The target is a ribosomal protein L7Ae/L30e/S12e/Gadd45 domain-containing protein from a Clostridiales bacterium.

Target sequence: MLKNRKEKEIKKEKFVLEIDEIAKKKYLNLLGFAARSGKISYGEEDILNGIEKGKIALTLIAKDMSKKSKDRVEKKIINVYENLNYSRNTSKRKISQDIKVIIVGTKEENSSAVGKINKPIIGIKDRNLAKGIIKSILEEIDGE

Starting minibinder: EDIYTIYANIALKLAQKKRNSKKAKSLLRMASRVIKEFGDPDSEAYKKLAREVAKEYKKVASQ

All structures and outcomes here are computed rather than measured, with each effect drawn from a comparison of predicted interfaces.

## Mutant 1: Ile3Asp

What does Ile3Asp, in the binder's first helix, do to the starting design, our first parent?

Prediction: The modelled interface deteriorates sharply. Ile3 lies against the target's Lys100, Ala130, Lys131 and Ile134, whereas the mutant cannot be placed reliably. Nearby lysines might seem to invite an acid, but their stems are hydrocarbon, and aspartate probably pays heavily for burying its charge there. The parent stays.

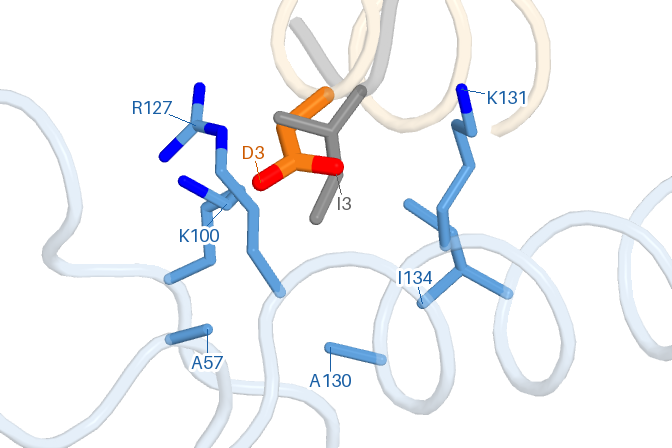
Ile3Asp overlaid on the parent's pose near target Lys100, Ala130, Lys131 and Ile134, with the old side chain gray, the new one orange and target residues blue. Dashes in these pictures mark polar contacts in a single prediction; only those that persist from model to model count as bonds in the text.

## Mutant 2: Asn9His

How does the binder respond to Asn9His, further along that helix?

Prediction: Binding is predicted to be greatly impaired, so the mutation is dropped. Histidine keeps asparagine's contact with target Leu138 and adds a hydrogen bond to target Asp142. Elsewhere, binder Lys13 reaches target Ile141, while binder Met30 leaves target Val16. These small shifts do not explain so large a loss.

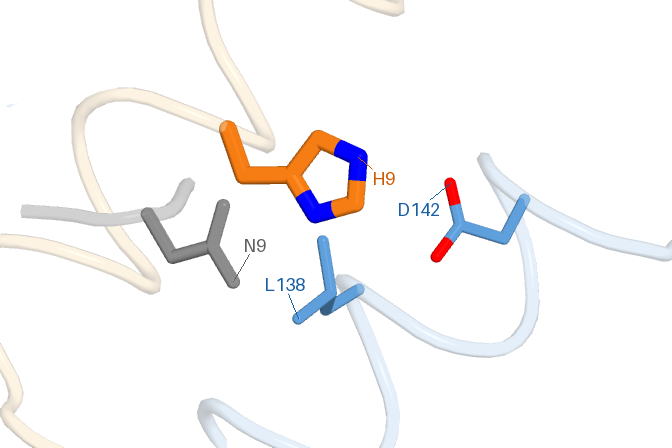
Asn9His beside target Leu138 and Asp142.

## Mutant 3: Ile6Leu and Phe38Tyr

What follows from pairing Ile6Leu in the first helix with Phe38Tyr in the second?

Prediction: The modelled interaction gets much weaker. In the parent, Ile6 rests on the target's Lys131, Ile134, Lys135 and Leu138, and Phe38 on its Phe15 and Gln97. The mutant has no dependable binding mode. Moving a branch and adding a hydroxyl are both modest changes, and neither can be singled out. Neither is kept.

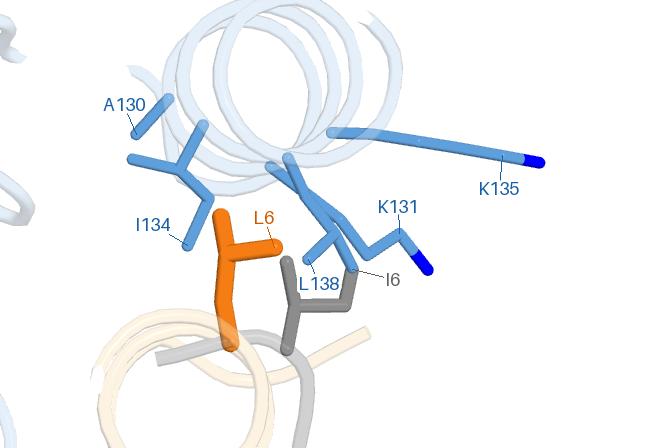
Ile6Leu overlaid on the parent's pose among target Lys131, Ile134, Lys135 and Leu138.

## Mutant 4: Ile3Met and Asn9Gln

What happens with Ile3Met and Asn9Gln together in the first helix?

Prediction: The modelled interface is essentially unchanged. Methionine meets the same target residues as Ile3, and glutamine still touches target Leu138. Each mutation preserves the chemistry of its position, which suggests that position 3 needs hydrophobic character more than an exact shape. The parent remains.

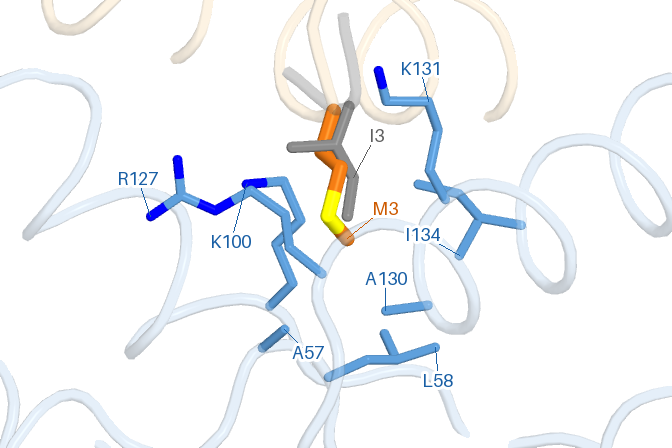
Ile3Met surrounded by target Lys100, Ala130, Lys131 and Ile134.

## Mutant 5: Ala11His

How does Ala11His, midway along the first helix, affect the complex?

Prediction: This mutation is predicted to impair binding severely and is discarded. Ala11 sets its methyl group against target Leu17, while the histidine mutant finds no convincing placement. A polar ring is probably too bulky for that spot.

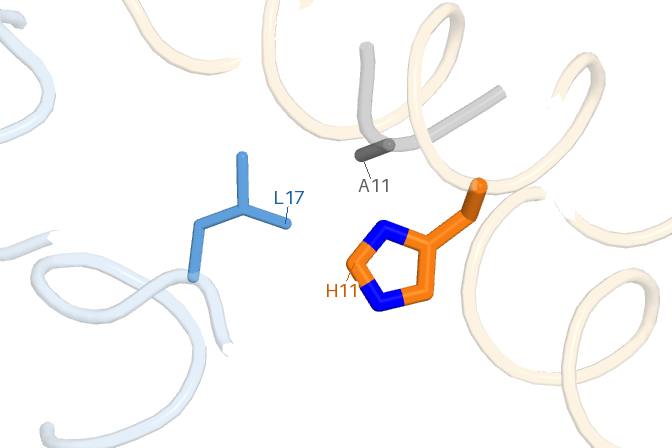
Ala11His next to target Leu17.

## Mutant 6: Tyr7Arg

What is the effect of Tyr7Arg in the first helix?

Prediction: The modelled interaction weakens drastically. Tyr7 hydrogen-bonds to the backbone of target Phe15 and Val101 and nestles against target Leu17, Lys100 and Ile102. With arginine, the arrangement of the complex becomes uncertain. Arginine can donate hydrogen bonds, but its charged, flexible chain seems a poor substitute for a ring in this largely nonpolar site. Tyrosine stays.

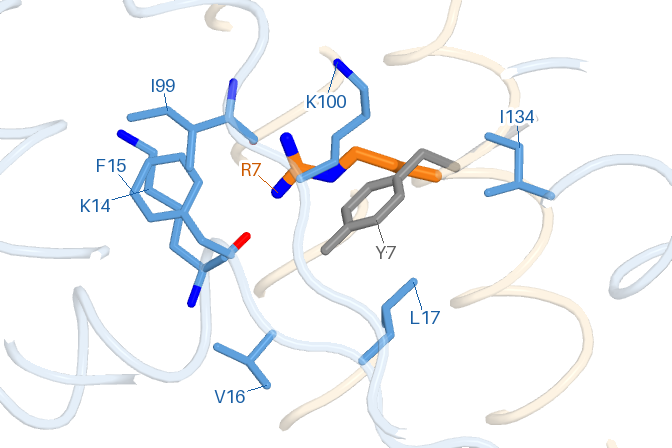
Tyr7Arg overlaid on the parent's pose near target Phe15, Leu17, Lys100 and Ile134.

## Mutant 7: Phe38Tyr

What does Phe38Tyr do on its own?

Prediction: The modelled interaction holds about steady. Tyrosine gives up phenylalanine's contacts with target Phe15 and Gln97 and only grazes target Tyr81. Those contacts therefore seem dispensable, and this mutation alone does not account for mutant 3. The parent is retained.

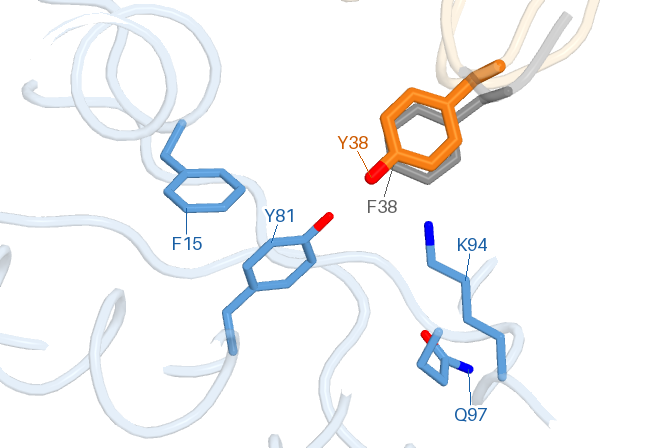
Phe38Tyr near target Phe15, Tyr81 and Gln97.

## Mutant 8: Val34Ile and Glu37Asn

How do Val34Ile and Glu37Asn, both in the second helix, change things?

Prediction: The modelled interface improves, and this mutant becomes the parent. Neither valine nor isoleucine at 34 touches the target consistently. Glu37 hydrogen-bonds to target Tyr81, whereas asparagine just brushes target Lys14, and binder Arg29 loses its salt bridge to target Glu13. The contacts leave the gain unexplained. Better packing within the binder or the removal of a charge might contribute, but the two mutations cannot be separated.

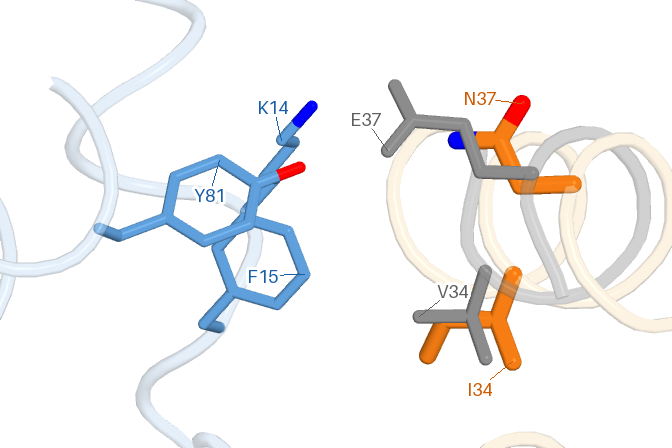
Val34Ile and Glu37Asn with target Lys14, Phe15 and Tyr81.

## Mutant 9: Lys13Arg

What comes of Lys13Arg in the binder's first helix?

Prediction: Predicted binding is about the same. Like lysine, arginine leans on target Asp142 and forms a salt bridge with it, and it also reaches target Ile141. Either long, positive side chain appears to suit this acidic partner. The parent keeps its lysine.

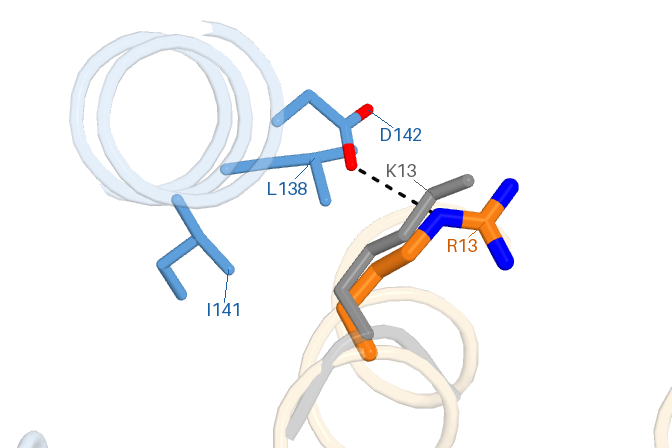
Lys13Arg alongside target Ile141 and Asp142.

## Mutant 10: Lys13Ser and Asn37Leu

How does the design fare with Lys13Ser and Asn37Leu, one in each helix?

Prediction: The modelled interface deteriorates badly, leaving no trustworthy pose. Serine lacks the charge and reach for the salt bridge to target Asp142, while leucine puts a greasy group where asparagine skims target Lys14. Either could be responsible, and both are set aside.

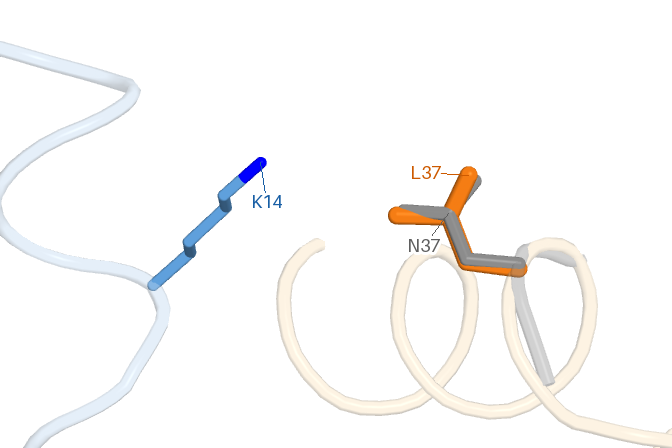
Asn37Leu overlaid on the parent's pose beside target Lys14.

## Mutant 11: Ile6Val

What does Ile6Val do in the first helix?

Prediction: The modelled interaction is neither clearly stronger nor weaker. One carbon shorter, valine loses target Lys131 but still covers target Ile134, Lys135 and Leu138. A smaller hydrophobic residue seems sufficient here, though the parent is unchanged.

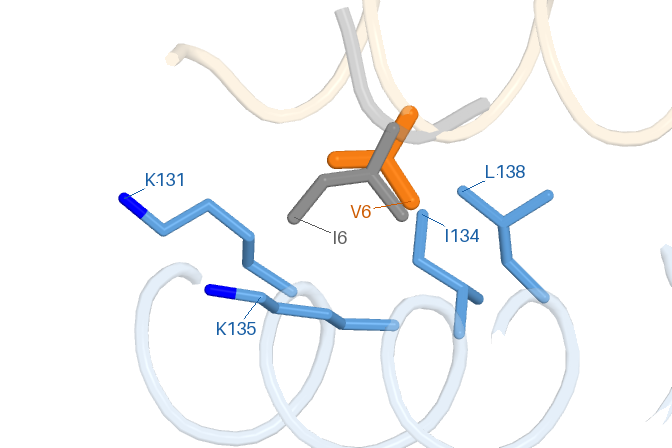
Ile6Val among target Lys131, Ile134, Lys135 and Leu138.

## Mutant 12: Ala11Phe

What happens when the first helix carries Ala11Phe?

Prediction: A large loss of binding is predicted, so alanine stays. In this parent Ala11 only lightly touches target Leu17, and with phenylalanine no reliable complex emerges. Since a nonpolar ring fares as poorly as histidine, lack of room is the likeliest explanation.

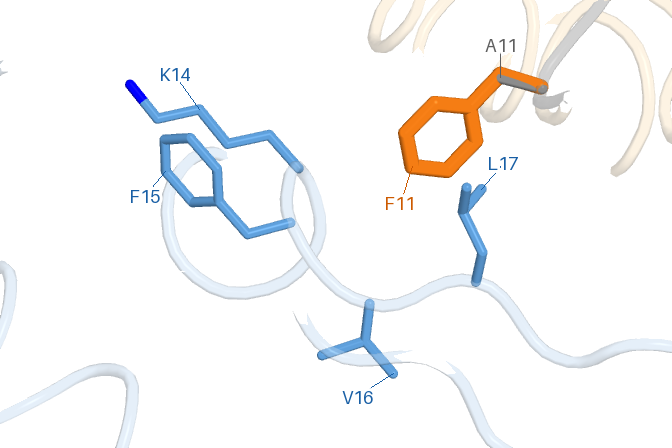
Ala11Phe overlaid on the parent's pose near target Phe15, Val16 and Leu17.

## Mutant 13: Tyr7Ile and Phe38Leu

What results from exchanging two aromatic residues, through Tyr7Ile and Phe38Leu?

Prediction: The modelled interaction becomes far weaker, and the binder's placement is unresolved. Isoleucine is hydrophobic but has no hydroxyl for Tyr7's hydrogen bonds to the target backbone. Leucine replaces a ring that, in this parent, touches target Ile95. Mutant 6 makes position 7 the suspect, although this pair cannot establish that. Both rings are kept.

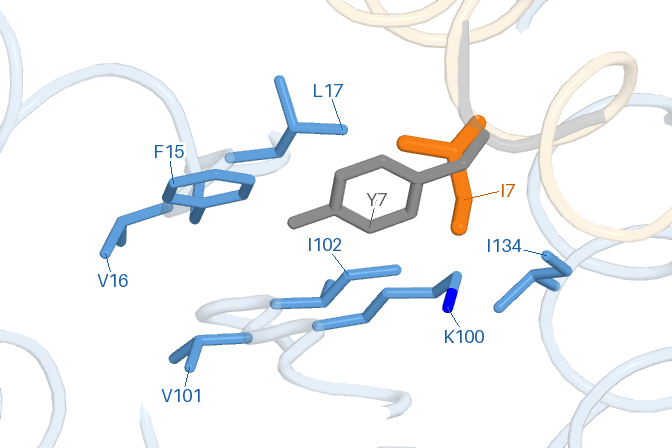
Tyr7Ile overlaid on the parent's pose near target Phe15, Leu17, Lys100, Val101 and Ile102.

## Mutant 14: Tyr4Lys and Arg33Gln

How do Tyr4Lys in the first helix and Arg33Gln in the second play out?

Prediction: The modelled interface comes out roughly level, and the parent stands. Lys4 trades tyrosine's hydrogen bonds with target Lys100 and the Ser96 backbone for a salt bridge to target Asp98, while still lying against Lys100. Gln33 contacts target Glu13 and Phe15 in place of Lys14.

Elsewhere, binder Arg29 regains target Glu13 and binder Ile34 meets target Phe15, while binder Ile3 and Met30 lose target Lys100 and Lys14, respectively. These gains and losses may offset one another.

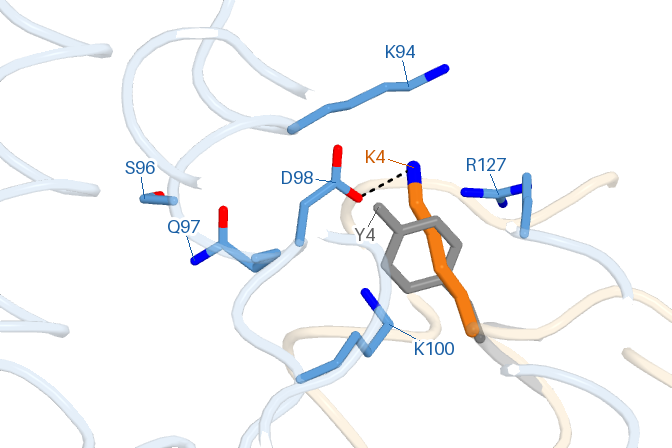
Tyr4Lys near target Ser96, Asp98 and Lys100.

## Mutant 15: Lys18Glu

What does the charge reversal Lys18Glu do in the loop after the binder's first helix?

Prediction: The mutation is predicted to improve binding and is carried forward. Lys18 forms a salt bridge with target Asp20, whereas glutamate has no lasting target contact, so the contacts do not explain the gain. One possibility is that less positive charge helps when both proteins are rich in lysine.

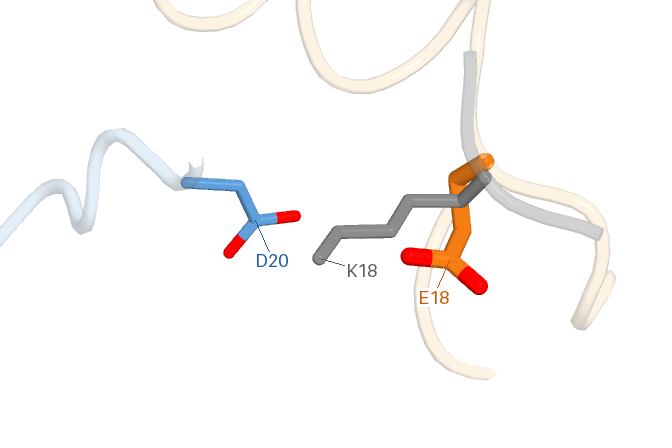
Lys18Glu near target Asp20.

## Mutant 16: Lys13Pro and Ile34Met

What do Lys13Pro and Ile34Met, one in each helix, do to the new parent?

Prediction: The modelled interface deteriorates steeply, with no credible pose. Proline removes the salt bridge to target Asp142 and tends to disrupt helices. Methionine replaces a residue with no regular target contact, but could alter the binder's own packing. Proline is the likelier cause, though it is not isolated here. Neither mutation is adopted.

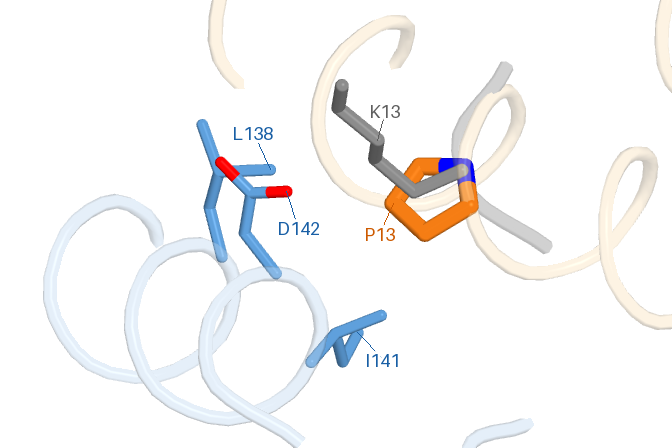
Lys13Pro overlaid on the parent's pose beside target Leu138, Ile141 and Asp142.

## Mutant 17: Ile3Glu

How does Ile3Glu fare at the start of the first helix?

Prediction: The modelled interaction gets much weaker, and isoleucine remains. Ile3's fit against target Lys100, Ala130, Lys131 and Ile134 gives way to an uncertain placement. Glutamate's extra length over aspartate is no remedy. With methionine tolerated, this patch appears to favor nonpolar side chains over acids.

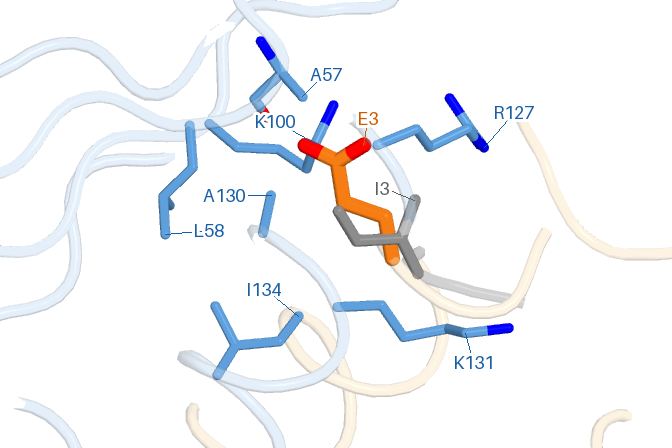
Ile3Glu overlaid on the parent's pose among target Lys100, Ala130, Lys131 and Ile134.

## Mutant 18: Ile10Ala

What is the consequence of Ile10Ala in the first helix?

Prediction: Predicted binding is heavily impaired, and the mutant has no well-defined pose. Ile10 bridges target Leu17, on a strand, and target Ile134 and Leu138, on a helix. Alanine probably leaves a gap in this hydrophobic cluster. The parent is kept.

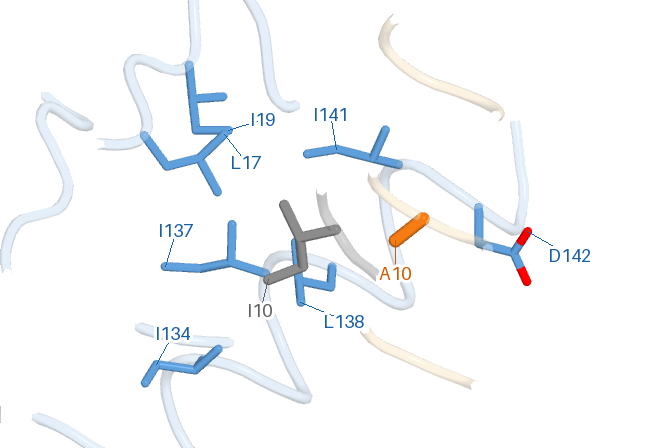
Ile10Ala facing target Leu17, Ile134 and Leu138.

## Mutant 19: Ile6Leu

What does Ile6Leu do alone in the present parent?

Prediction: The modelled interaction gets stronger, and the mutation is kept. Leucine retains target Lys131 and Lys135 but lets go of Ile134 and Leu138. Binder Ile10 gains target Ile137, while binder Tyr7 loses its hydrogen bond to the target's Phe15 backbone. The helix may settle a little differently, though the contacts give no clear reason for the gain. Mutant 3 contained this same mutation, so its effect seems to depend on the surrounding sequence.

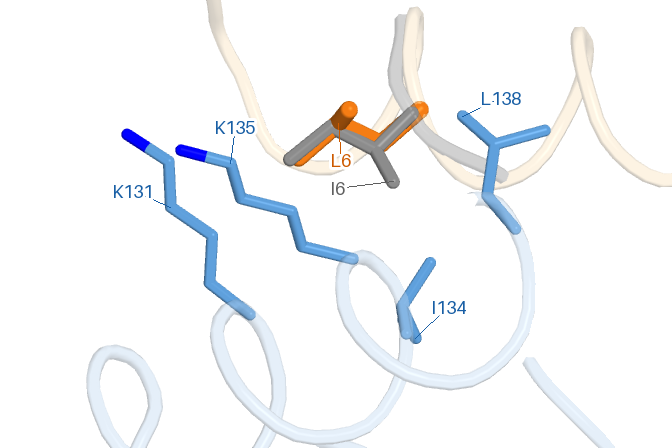
Ile6Leu with target Lys131, Ile134, Lys135 and Leu138.

## What the target favors

Mutant 19 is the best design overall. It carries Ile6Leu, Lys18Glu, Val34Ile and Glu37Asn, and its confidently modelled interface is much improved over the start.

Final sequence: EDIYTLYANIALKLAQKERNSKKAKSLLRMASRIIKNFGDPDSEAYKKLAREVAKEYKKVASQ

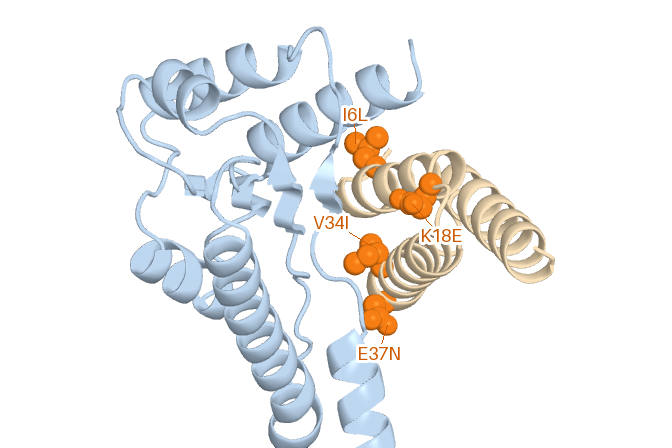
The final complex, with the target pale blue, the binder pale orange and side chains that differ from the start as orange spheres.

The predictions favor an interface carried by the binder's first helix. Position 3 suits isoleucine or methionine against target Ala130, Ile134 and the neighboring lysines. Position 6 takes an aliphatic residue, with leucine preferred in the final background. Tyr7 combines nonpolar packing with a hydrogen bond to the target's Val101 backbone, and Ile10 supplies bulk against target Leu17, Ile134, Ile137 and Leu138. Position 11 is best left small. Lysine or arginine at 13 pairs with target Asp142, although its loss is only tested alongside other mutations.

Binder positions 4, 33 and 38 appear more adaptable. The predictions also favor glutamate over lysine at 18, and Ile34 with Asn37 as a pair, so keeping every salt bridge or hydrogen bond is unnecessary. They argue against acids at 3, arginine at 7, histidine at 9, alanine at 10 and rings at 11, and against assuming that mutations tolerated separately will work together.